The target was Peptidase S1 from an unclassified Pseudanabaena, and the sequence shown may be just one domain of it.

Target sequence: MSFSSRQLGLLMATCLSMAVMHGLPVVSQNSSQNLLSPRFSPDPLIYNGVTSGSTPLSALAGAQTIKGRCQGFATDKPNHKIRLKEPFGFLSLKVFSGGDITLLVKGPDGIYCRDEPNPELSGAWPAGEYQVWVGSKSGDRTQYRLSISETRQ

Starting minibinder: QRYFGYDENSPSYRVFLLFLDDYRRRYGEPSDDYRNMSDDFRRQFFRFSDDYRRRHGIPYIDA

Folding the sequences together gives this model.
């Protein structure tokens, strides 16, 4: 039962789950404390986490058109939420790990999956909300560092 | 590329170069540092990019 030893997001999401289901306001549950504008500081912006959960990324992506392969498993709720106040001319979102990480991002432009080592999404990012899942291909618990930068990583 | 970390083979870089060429014809050379470019330059780029990507079915994030 990996459910109880959840990542930061799910610990907050456990409270959040109950809070959302019971109407309690939890800042971590609304989650994106990270309203980003161009020239944000610090750059890179770093979030540490550990993968958990048994939800297939393919199920999280659903039947919509997907860019990339959605392999592996994650929590039901996104591990991170990022809100871009304005469009970014360049943004790089990269996950560093020593293990078998996989990445799913839902954004205003669509759904992106990456399963290469240290998966990265970069390009011109429209304004809006981005939900980020960091998963494991094997379903193992794996430590990771999510890094968000306006320069190449 | 001084304007960011664009991969020179990415669709996003190609769209940026198309915009930059159009911009240069109209206004001359922009600032070398994208992070310090005017908000107006950045907004013009995104309008151009949004129109171009919609017309050609190009995703905004390189996948």
């Amino acid at each position: 039962m990996s459910f109880s030893s959840r990542q930061l997001g799910l610990l907050m999401a456990t409270c959040l789950s109950m809070a959302v289901m019971h109407g309690l306001p939890v800042v971590s549950q609304n989650s994106s404390q990270n309203l980003l504008s161009p020239r944000f500081s610090p750059d890179p912006l770093i979030y540490n986490g550990v993968t958990s959960g048994s939800t297939p990324l393919s199920a999280l992506a659903g039947a919509q058109t997907i860019k990339g392969r959605c392999q592996g498993f994650a929590t039901d709720k996104p591990n991170h939420k990022i809100r871009l106040k304005e469009p970014f001319g360049f943004l790089s979102l990269k996950v560093f790990s020593g293990g078998d990480i996989t990445l799913l991002v839902k954004g205003p432009d669509g759904i992106y999956c990456r399963d290469e080592p240290n998966p990265e999404l970069s390009g011109a990012w429209p304004a809006g909300e981005y939900q980020v899942w960091v998963g494991s291909k094997s379903g193992d618990r794996t430590q990771y560092r999510l890094s968000i930068s306006e320069t190449r990583q | 590329q001084r304007y960011f970390g664009y991969d020179e083979n990415s669709p996003s870089y190609r769209v940026f170069l198309l915009f930059l060429d159009d911009y240069r014809r109209r206004y001359g050379e922009p600032s070398d540092d994208y992070r310090n470019m005017s908000d107006d330059f950045r907004r013009q780029f995104f309008r151009f990019s949004d129109d171009y990507r919609r017309r050609h079915g190009i995703p905004y994030i390189d996948a």

All the structures and changes in binding described here were predicted by computation, and none was confirmed by measurement.

The first mutant, p.Asp21Arg/p.Pro59Asp/p.Tyr60Phe, was predicted to bind more weakly than the starting design. It reversed a charge in the binder's first helix, and put an acid into its C-terminal loop while removing the neighbouring hydroxyl. Neither design could be placed reliably on the target, so no contacts explained the difference. The starting design remained the running best.

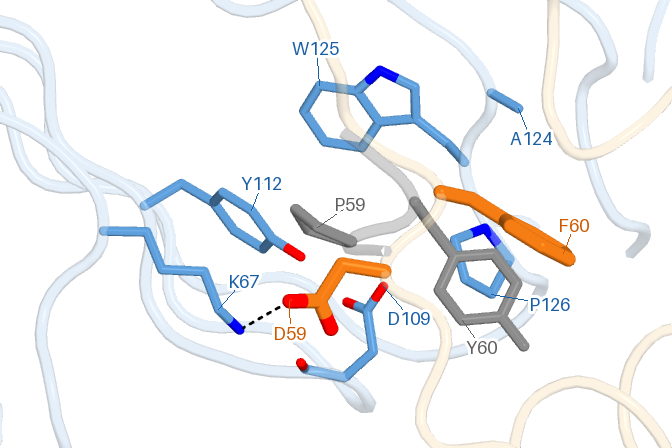
Binder mutations p.Pro59Asp/p.Tyr60Phe are shown with target Lys67, Asp109 and Tyr112, with old side chains in gray, new ones in orange and target residues in blue. Throughout, dashed lines are the polar contacts of just the one model drawn; the text goes by what most predictions agree on, which may be fewer bonds.

Next came p.Phe4His/p.Ser12Lys/p.Tyr34Asn, which the calculation also disfavored. Aromatic loop residues became more polar, and the first helix gained a positive charge. Again there was no trustworthy pose to interpret, and the mutations were dropped.

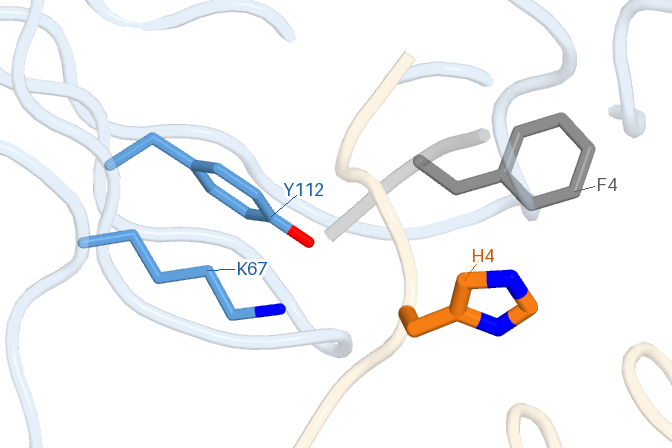
Binder mutation p.Phe4His is shown with target Lys67 and Tyr112, the old binder laid onto the new pose.

With p.Phe4Trp/p.Asp7Ala/p.Tyr34Trp, predicted affinity rose sharply. Now there was a credible complex to look at. In the binder's loops, Trp4 lay against target Gly89 and Phe90, Trp34 rested on target Glu150, and Ala7 just grazed target Arg152. Glycine leaves its backbone exposed, so a broad indole ring can lie close to it while also meeting a neighbouring phenylalanine. The larger rings plausibly helped seat the binder, although none of the mutations was tested alone. All three were carried forward in the new running best.

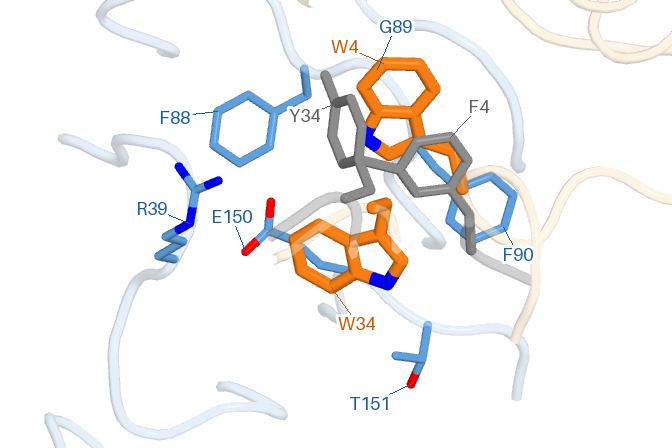
Binder mutations p.Phe4Trp/p.Tyr34Trp are shown with target Gly89, Phe90 and Glu150.

On that background, p.Gly5Asp/p.Asp40Glu was predicted to bind more tightly. Binder Gly5 had offered only a backbone hydrogen bond to target Arg152. Asp5 formed a salt bridge with that arginine, hydrogen-bonded to its backbone, and packed against it and against target Phe90 and Thr151. Elsewhere, binder Tyr6 left target Gly123, and binder Arg42 no longer sat near the like charge of target Arg39.

Position 40, in the binder's second helix, had no lasting contact before or after, so the aspartate seemed the likelier source of the gain. This mutant became the running best.

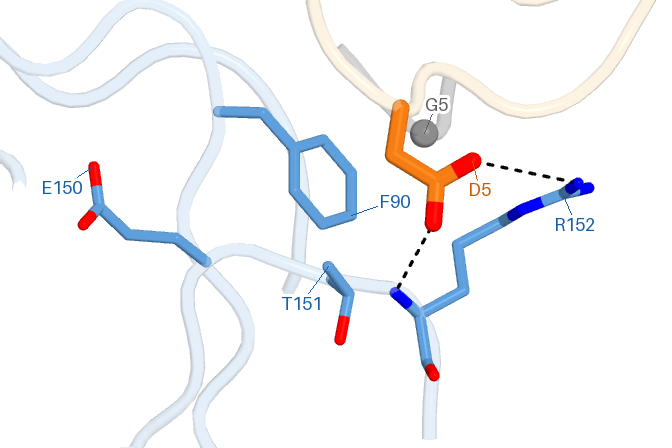
Binder mutation p.Gly5Asp is shown with target Phe90, Thr151 and Arg152.

Predicted affinity fell steeply with p.Tyr6Met/p.Trp34Asn. Binder Tyr6 had packed on target Gly89 and Phe90 and hydrogen-bonded to the Gly89 backbone. Methionine, lacking a hydroxyl, kept only the Phe90 contact, and binder Asn34 gave up target Glu150. The whole binder shifted: its Trp4 came off Gly89 and Phe90, and its Asp5 lost the hydrogen bond to the target's Arg152 backbone. New contacts, including a salt bridge from binder Arg2 to target Asp43, apparently did not compensate. The running best stood.

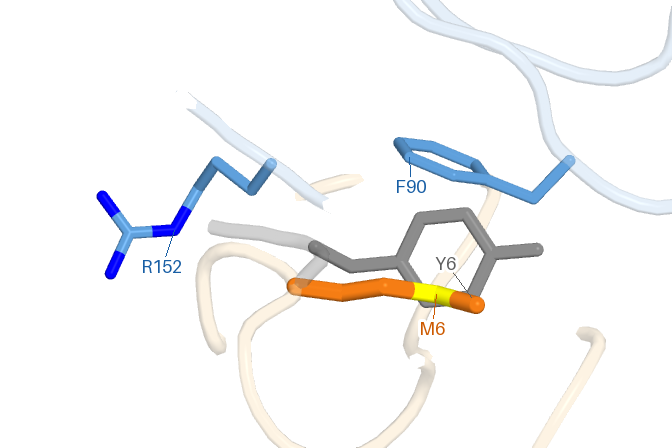
Binder mutation p.Tyr6Met is shown with target Phe90 and Arg152, the old binder laid onto the new pose.

The mutant p.Glu8Gln/p.Arg35His/p.Ile61Met was strongly disfavored by the calculation and had no dependable pose. In the running best, binder Glu8 only brushed target Arg152, and binder Arg35 hydrogen-bonded through its backbone to target Arg39. Binder Ile61 was more deeply involved, nestling against target Tyr112, Leu121, Ser122 and Trp125. Methionine is also hydrophobic, so if that mutation was responsible, the patch may prefer isoleucine's compact, branched shape.

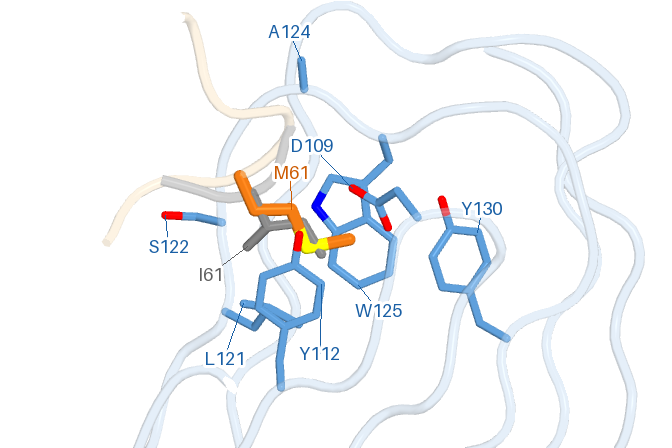
Binder mutation p.Ile61Met is shown with target Tyr112, Leu121, Ser122 and Trp125.

For p.Tyr6Asn/p.Trp34Arg/p.Tyr60Asn, the prediction was much weaker binding, and the pose became uncertain. We have already met binder Tyr6 and Trp34. Binder Tyr60 had packed against target Asp109, Ala124 and Pro126, with its backbone hydrogen-bonded to Asp109 and to the Ala124 backbone. Stripping aromatic rings from separate parts of the interface probably removed too much packing. An arginine at position 34 might have paired with target Glu150, but it did not rescue this combination.

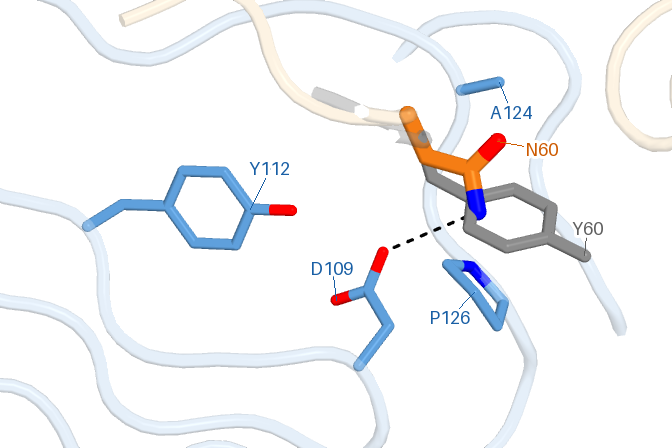
Binder mutation p.Tyr60Asn is shown with target Asp109, Ala124 and Pro126.

Then p.Arg42Met/p.Tyr60Ile lowered predicted affinity by a wide margin, leaving no reliable complex. Arg42, on the binder's second helix, had formed a salt bridge with target Glu86 and a hydrogen bond to the backbone of target Pro87, and methionine could supply neither. Isoleucine kept binder position 60 hydrophobic but lacked the flat ring that had lain against target Pro126. Either loss could have mattered.

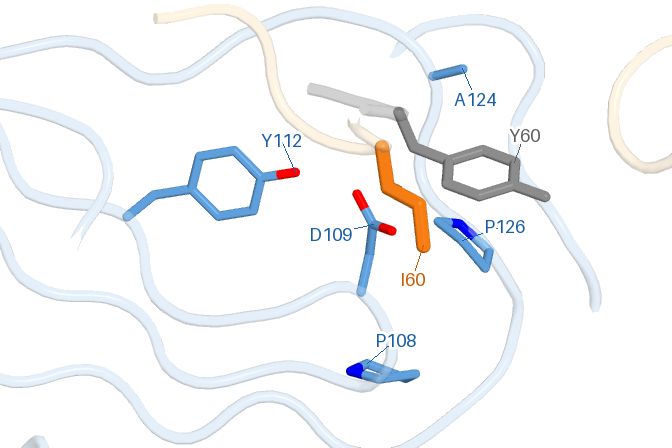
Binder mutation p.Tyr60Ile is shown with target Asp109, Ala124 and Pro126, the mutant laid onto the earlier design's pose.

The pair p.Trp34Ile/p.Ile61Arg was predicted to bind far more weakly. Looking only at binder Arg61, you might have expected otherwise: it still touched the target residues that isoleucine had, and it added a salt bridge to target Asp109 and a hydrogen bond to the target's Ala124 backbone. But binder Ile34 lost target Glu150, and the pose moved, separating binder Trp4 from target Phe90 and breaking the backbone hydrogen bond from binder Tyr60 to Asp109. A local gain seemed to be outweighed by a poorer fit overall.

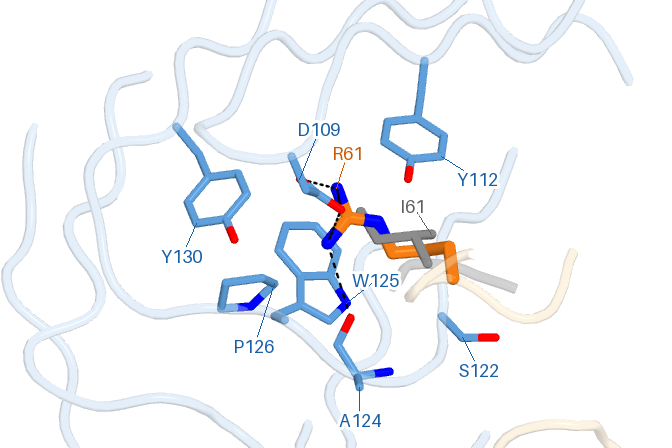
Binder mutation p.Ile61Arg is shown with target Asp109, Tyr112, Ala124 and Trp125.

The calculation heavily disfavored p.Phe46Glu/p.Pro59Tyr/p.Tyr60Asn, for which it found no convincing pose. Phe46, on the binder's second helix, had covered target Pro87, Phe88 and Gly89, a largely nonpolar stretch where a glutamate would probably be poorly accommodated. Binder Pro59 had rested against target Lys67 and Tyr112, and may also have stiffened its loop. With the ring of binder Tyr60 gone too, no single cause could be picked out.

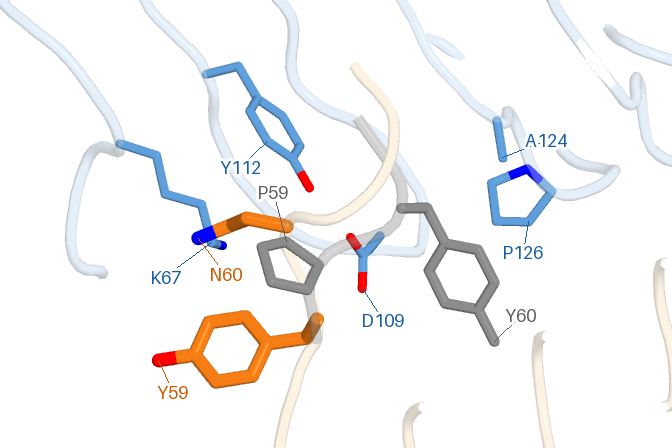
Binder mutations p.Pro59Tyr/p.Tyr60Asn are shown with target Lys67, Tyr112 and Pro126, the mutant laid onto the earlier design's pose.

The mutant p.Asn9Asp/p.Met37Phe/p.Gln44Glu was predicted to bind much more tightly. None of these binder positions, whether in loops (9 and 37) or in the second helix (44), held a lasting contact with the target before or after. Binder Arg42 even lost its bonds to target Glu86 and Pro87 and returned to the vicinity of the positively charged target Arg39.

So the contacts did not explain the gain. The added negative charge or a better-supported binder fold might have contributed, but that was conjecture. All three mutations were kept in the new running best.

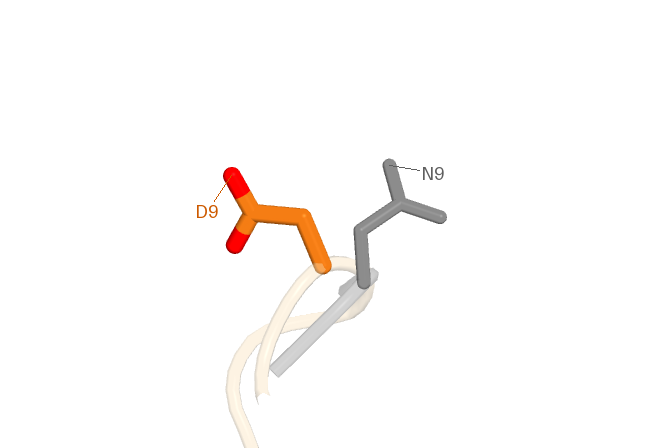
Binder mutation p.Asn9Asp is shown, with no target residue near enough to be drawn.

Against this design, p.Asp5Gln/p.Tyr60Ile/p.Ile61Val brought a large fall in predicted affinity, and the binder could no longer be placed with confidence. Glutamine removed the charge that had paired with target Arg152. At the binder's other end, Tyr60 and Ile61 had both hydrogen-bonded to the target's Ala124 backbone. Their replacements could in principle do the same, but smaller side chains might have held that stretch less snugly.

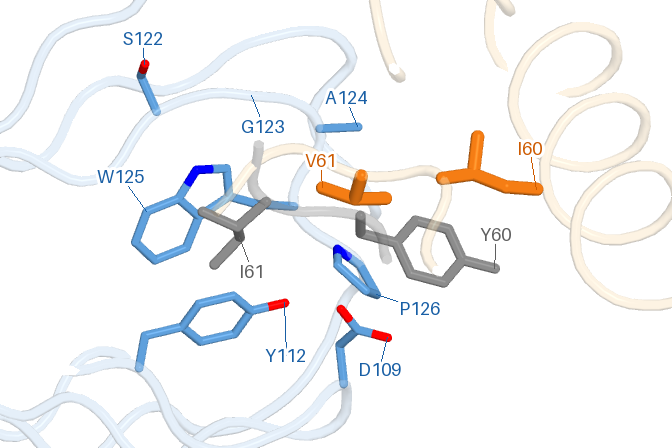
Binder mutations p.Tyr60Ile/p.Ile61Val are shown with target Tyr112, Ala124 and Trp125, the mutant laid onto the earlier design's pose.

Much weaker binding was also predicted for p.Asp5Leu/p.Ala7Leu/p.Ala63Glu, again without a reliable pose. Binder Ala7 and Ala63 had only skimmed target Arg152 and Arg114, respectively. Leucine at position 5 resembled aspartate in shape but could form neither its salt bridge nor its side-chain hydrogen bond to Arg152. That looked like the main cost, though extra bulk at position 7 could have added to it.

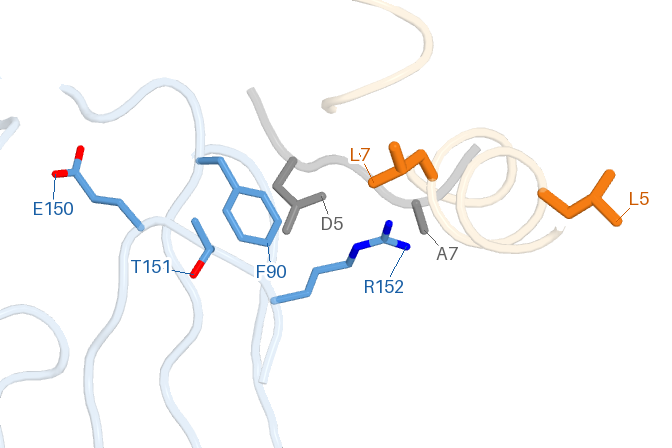
Binder mutations p.Asp5Leu/p.Ala7Leu are shown with target Phe90, Thr151 and Arg152, the mutant laid onto the earlier design's pose.

Next, p.Tyr6Trp/p.Arg35Tyr/p.Tyr60Arg was strongly disfavored by the calculation, and its placement was unresolved. Tryptophan kept binder position 6 aromatic but lacked the hydroxyl suited to the target's Gly89 backbone. Binder Arg35, which had packed and hydrogen-bonded against target Arg39, was replaced at the same time. An arginine at binder position 60, though potentially complementary to target Asp109, did not save the mutant.

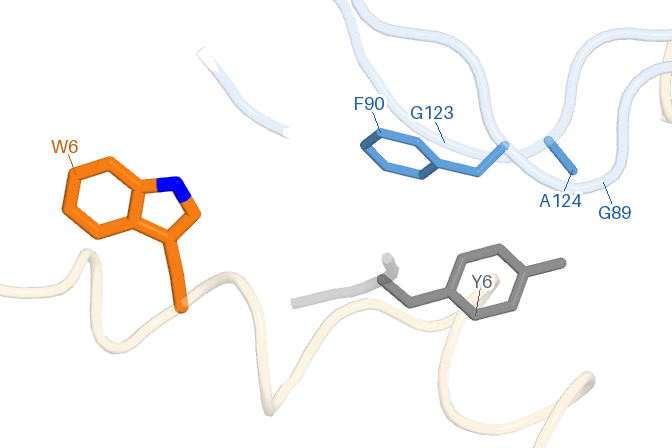
Binder mutation p.Tyr6Trp is shown with target Gly89 and Phe90, the mutant laid onto the earlier design's pose.

Predicted affinity dropped markedly with p.Arg35Leu/p.Pro59Thr/p.Tyr60Ala, and no clear pose emerged. Binder Arg35 had touched target Arg39, and binder Pro59 had touched target Lys67. Threonine probably loosened the binder's C-terminal loop, while alanine left little side chain to cover target Asp109, Ala124 and Pro126.

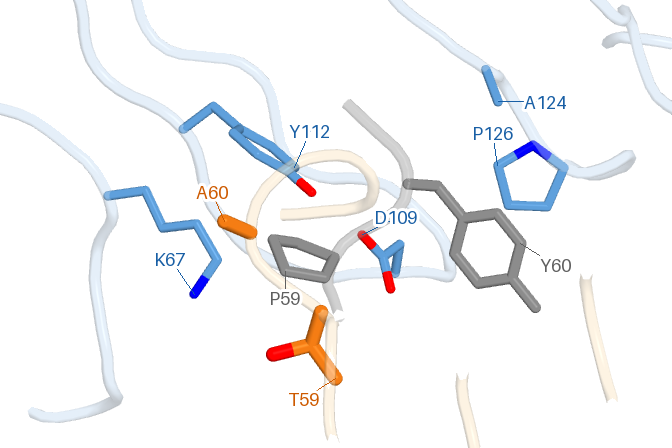
Binder mutations p.Pro59Thr/p.Tyr60Ala are shown with target Lys67, Asp109 and Pro126, the mutant laid onto the earlier design's pose.

The combination p.Ala7Val/p.Arg42Lys/p.Ile61Glu was predicted to bind far more weakly and lacked a credible pose. Valine enlarged a marginal contact residue of the binder, and lysine preserved the positive charge that had sat near target Arg39. The most drastic change was at binder position 61, where an acid replaced the side chain facing target Tyr112, Leu121 and Trp125. Burying a charge there would probably be costly.

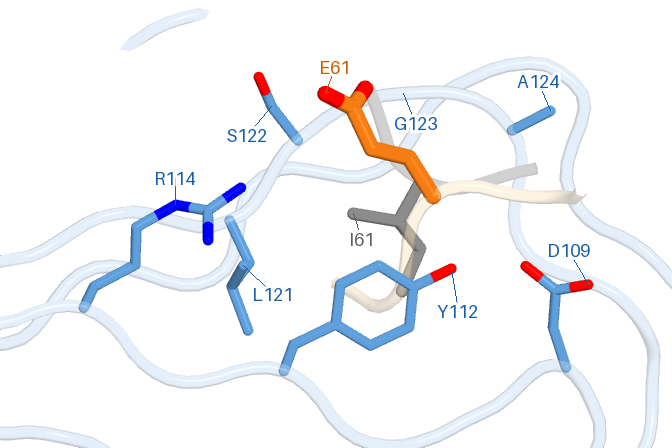
Binder mutation p.Ile61Glu is shown with target Tyr112, Leu121 and Ser122, the mutant laid onto the earlier design's pose.

With p.Asp5Tyr/p.Arg42Gln, predicted affinity fell a long way. Here the complex could still be interpreted. Binder Tyr5 packed against target Phe90 and Thr151 but lost every interaction with target Arg152. Binder Gln42 only grazed target Arg39, and removing the like charge should, if anything, have helped. This pointed to the Arg152 interactions as the important part of what Asp5 did.

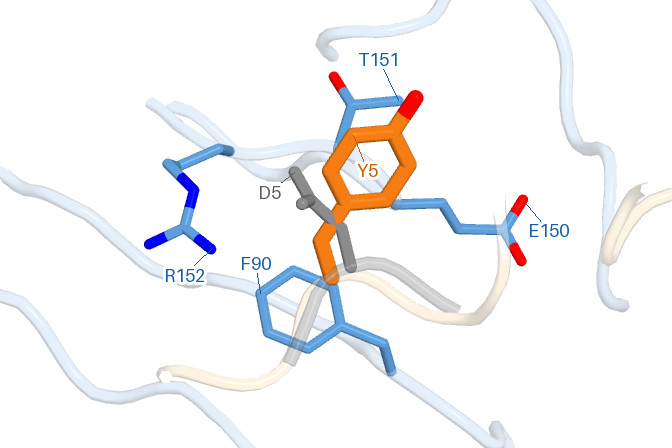
Binder mutation p.Asp5Tyr is shown with target Phe90, Thr151 and Arg152.

The mutant p.Tyr60Leu/p.Ile61Trp was heavily disfavored by the calculation, with no trustworthy pose. Both binder positions stayed hydrophobic, but the ring moved from one to the other. Leucine may have covered target Pro126 less well, and tryptophan may have been too bulky beside target Tyr112 and Trp125. Hydrophobicity alone was evidently not enough.

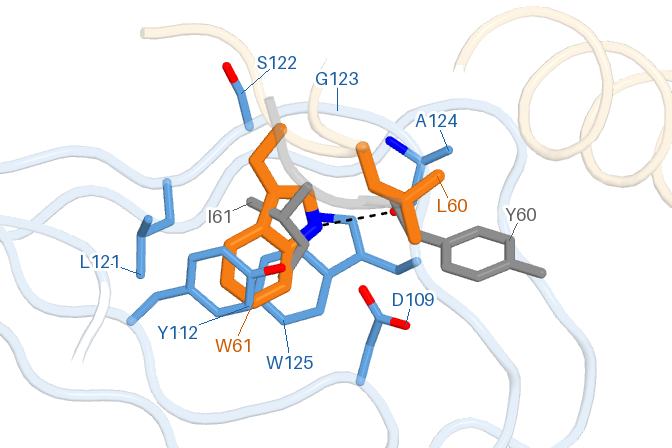
Binder mutations p.Tyr60Leu/p.Ile61Trp are shown with target Tyr112, Leu121, Ala124 and Trp125.

For p.Asp5Leu/p.Trp34Tyr/p.Arg53Gln, binding was predicted to be much weaker, and the pose was again uncertain. The mutant gave up the salt bridge to target Arg152 and restored the original, smaller ring at binder position 34, which had faced target Glu150. Arg53, on the binder's second helix, had scarcely reached target Ala124, so the other two mutations were the likelier causes.

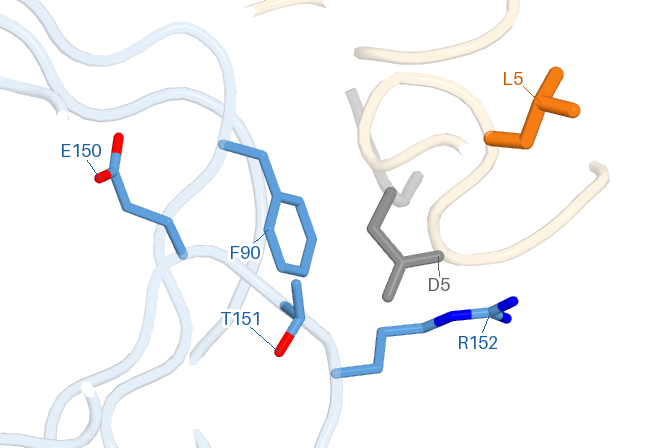
Binder mutation p.Asp5Leu is shown with target Phe90, Thr151 and Arg152, the mutant laid onto the earlier design's pose.

The best design overall was therefore p.Phe4Trp/p.Gly5Asp/p.Asp7Ala/p.Asn9Asp/p.Tyr34Trp/p.Met37Phe/p.Asp40Glu/p.Gln44Glu. It had a confidently modelled interface and was predicted to bind far more tightly than the starting design.

Final sequence: QRYWDYAEDSPSYRVFLLFLDDYRRRYGEPSDDWRNFSDEFRREFFRFSDDYRRRHGIPYIDA

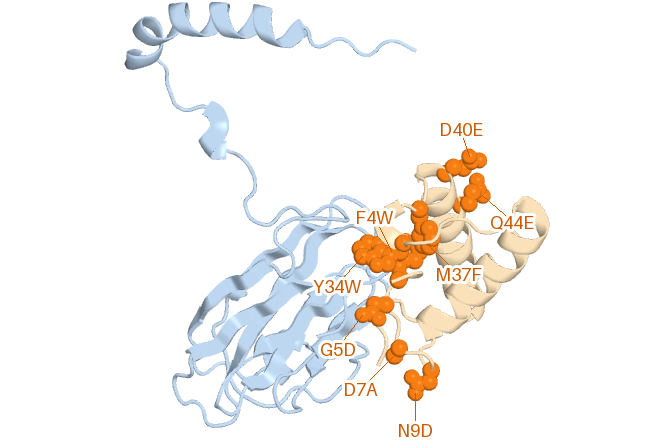
The whole final complex is shown with the target in pale blue, the binder in pale orange and the side chains that differ from the start as orange spheres.

So what did this target want from a binder? The predictions favored aromatic residues around target Pro87 to Phe90, supplied by binder Trp4, Tyr6 and Phe46, with the tyrosine also hydrogen-bonding to the Gly89 backbone. They favored an aspartate at binder position 5 to engage target Arg152, a tryptophan at 34 against target Glu150, and keeping Arg35 beside target Arg39.

At the binder's C-terminus, they favored Pro59 against target Lys67, the ring of Tyr60 against target Asp109 and Pro126, and the branched Ile61 against target Tyr112, Leu121 and Trp125. Backbone hydrogen bonds secured this stretch, from Tyr60 and Ile61 to target Ala124 and from binder Asp62 to target Ser122 and Arg114. Binder Asp9, Phe37 and Glu44 were favored as a group, for reasons the contacts did not reveal.

The calculation disfavored mutants that removed the acid at binder position 5, replaced the rings at 6, 34, 46 or 60, or changed the shape or charge at 61, even when a new salt bridge formed. Because mutations always came in combination, these preferences were inferences, best supported at positions 5, 60 and 61, where many different replacements accompanied a fall in predicted affinity.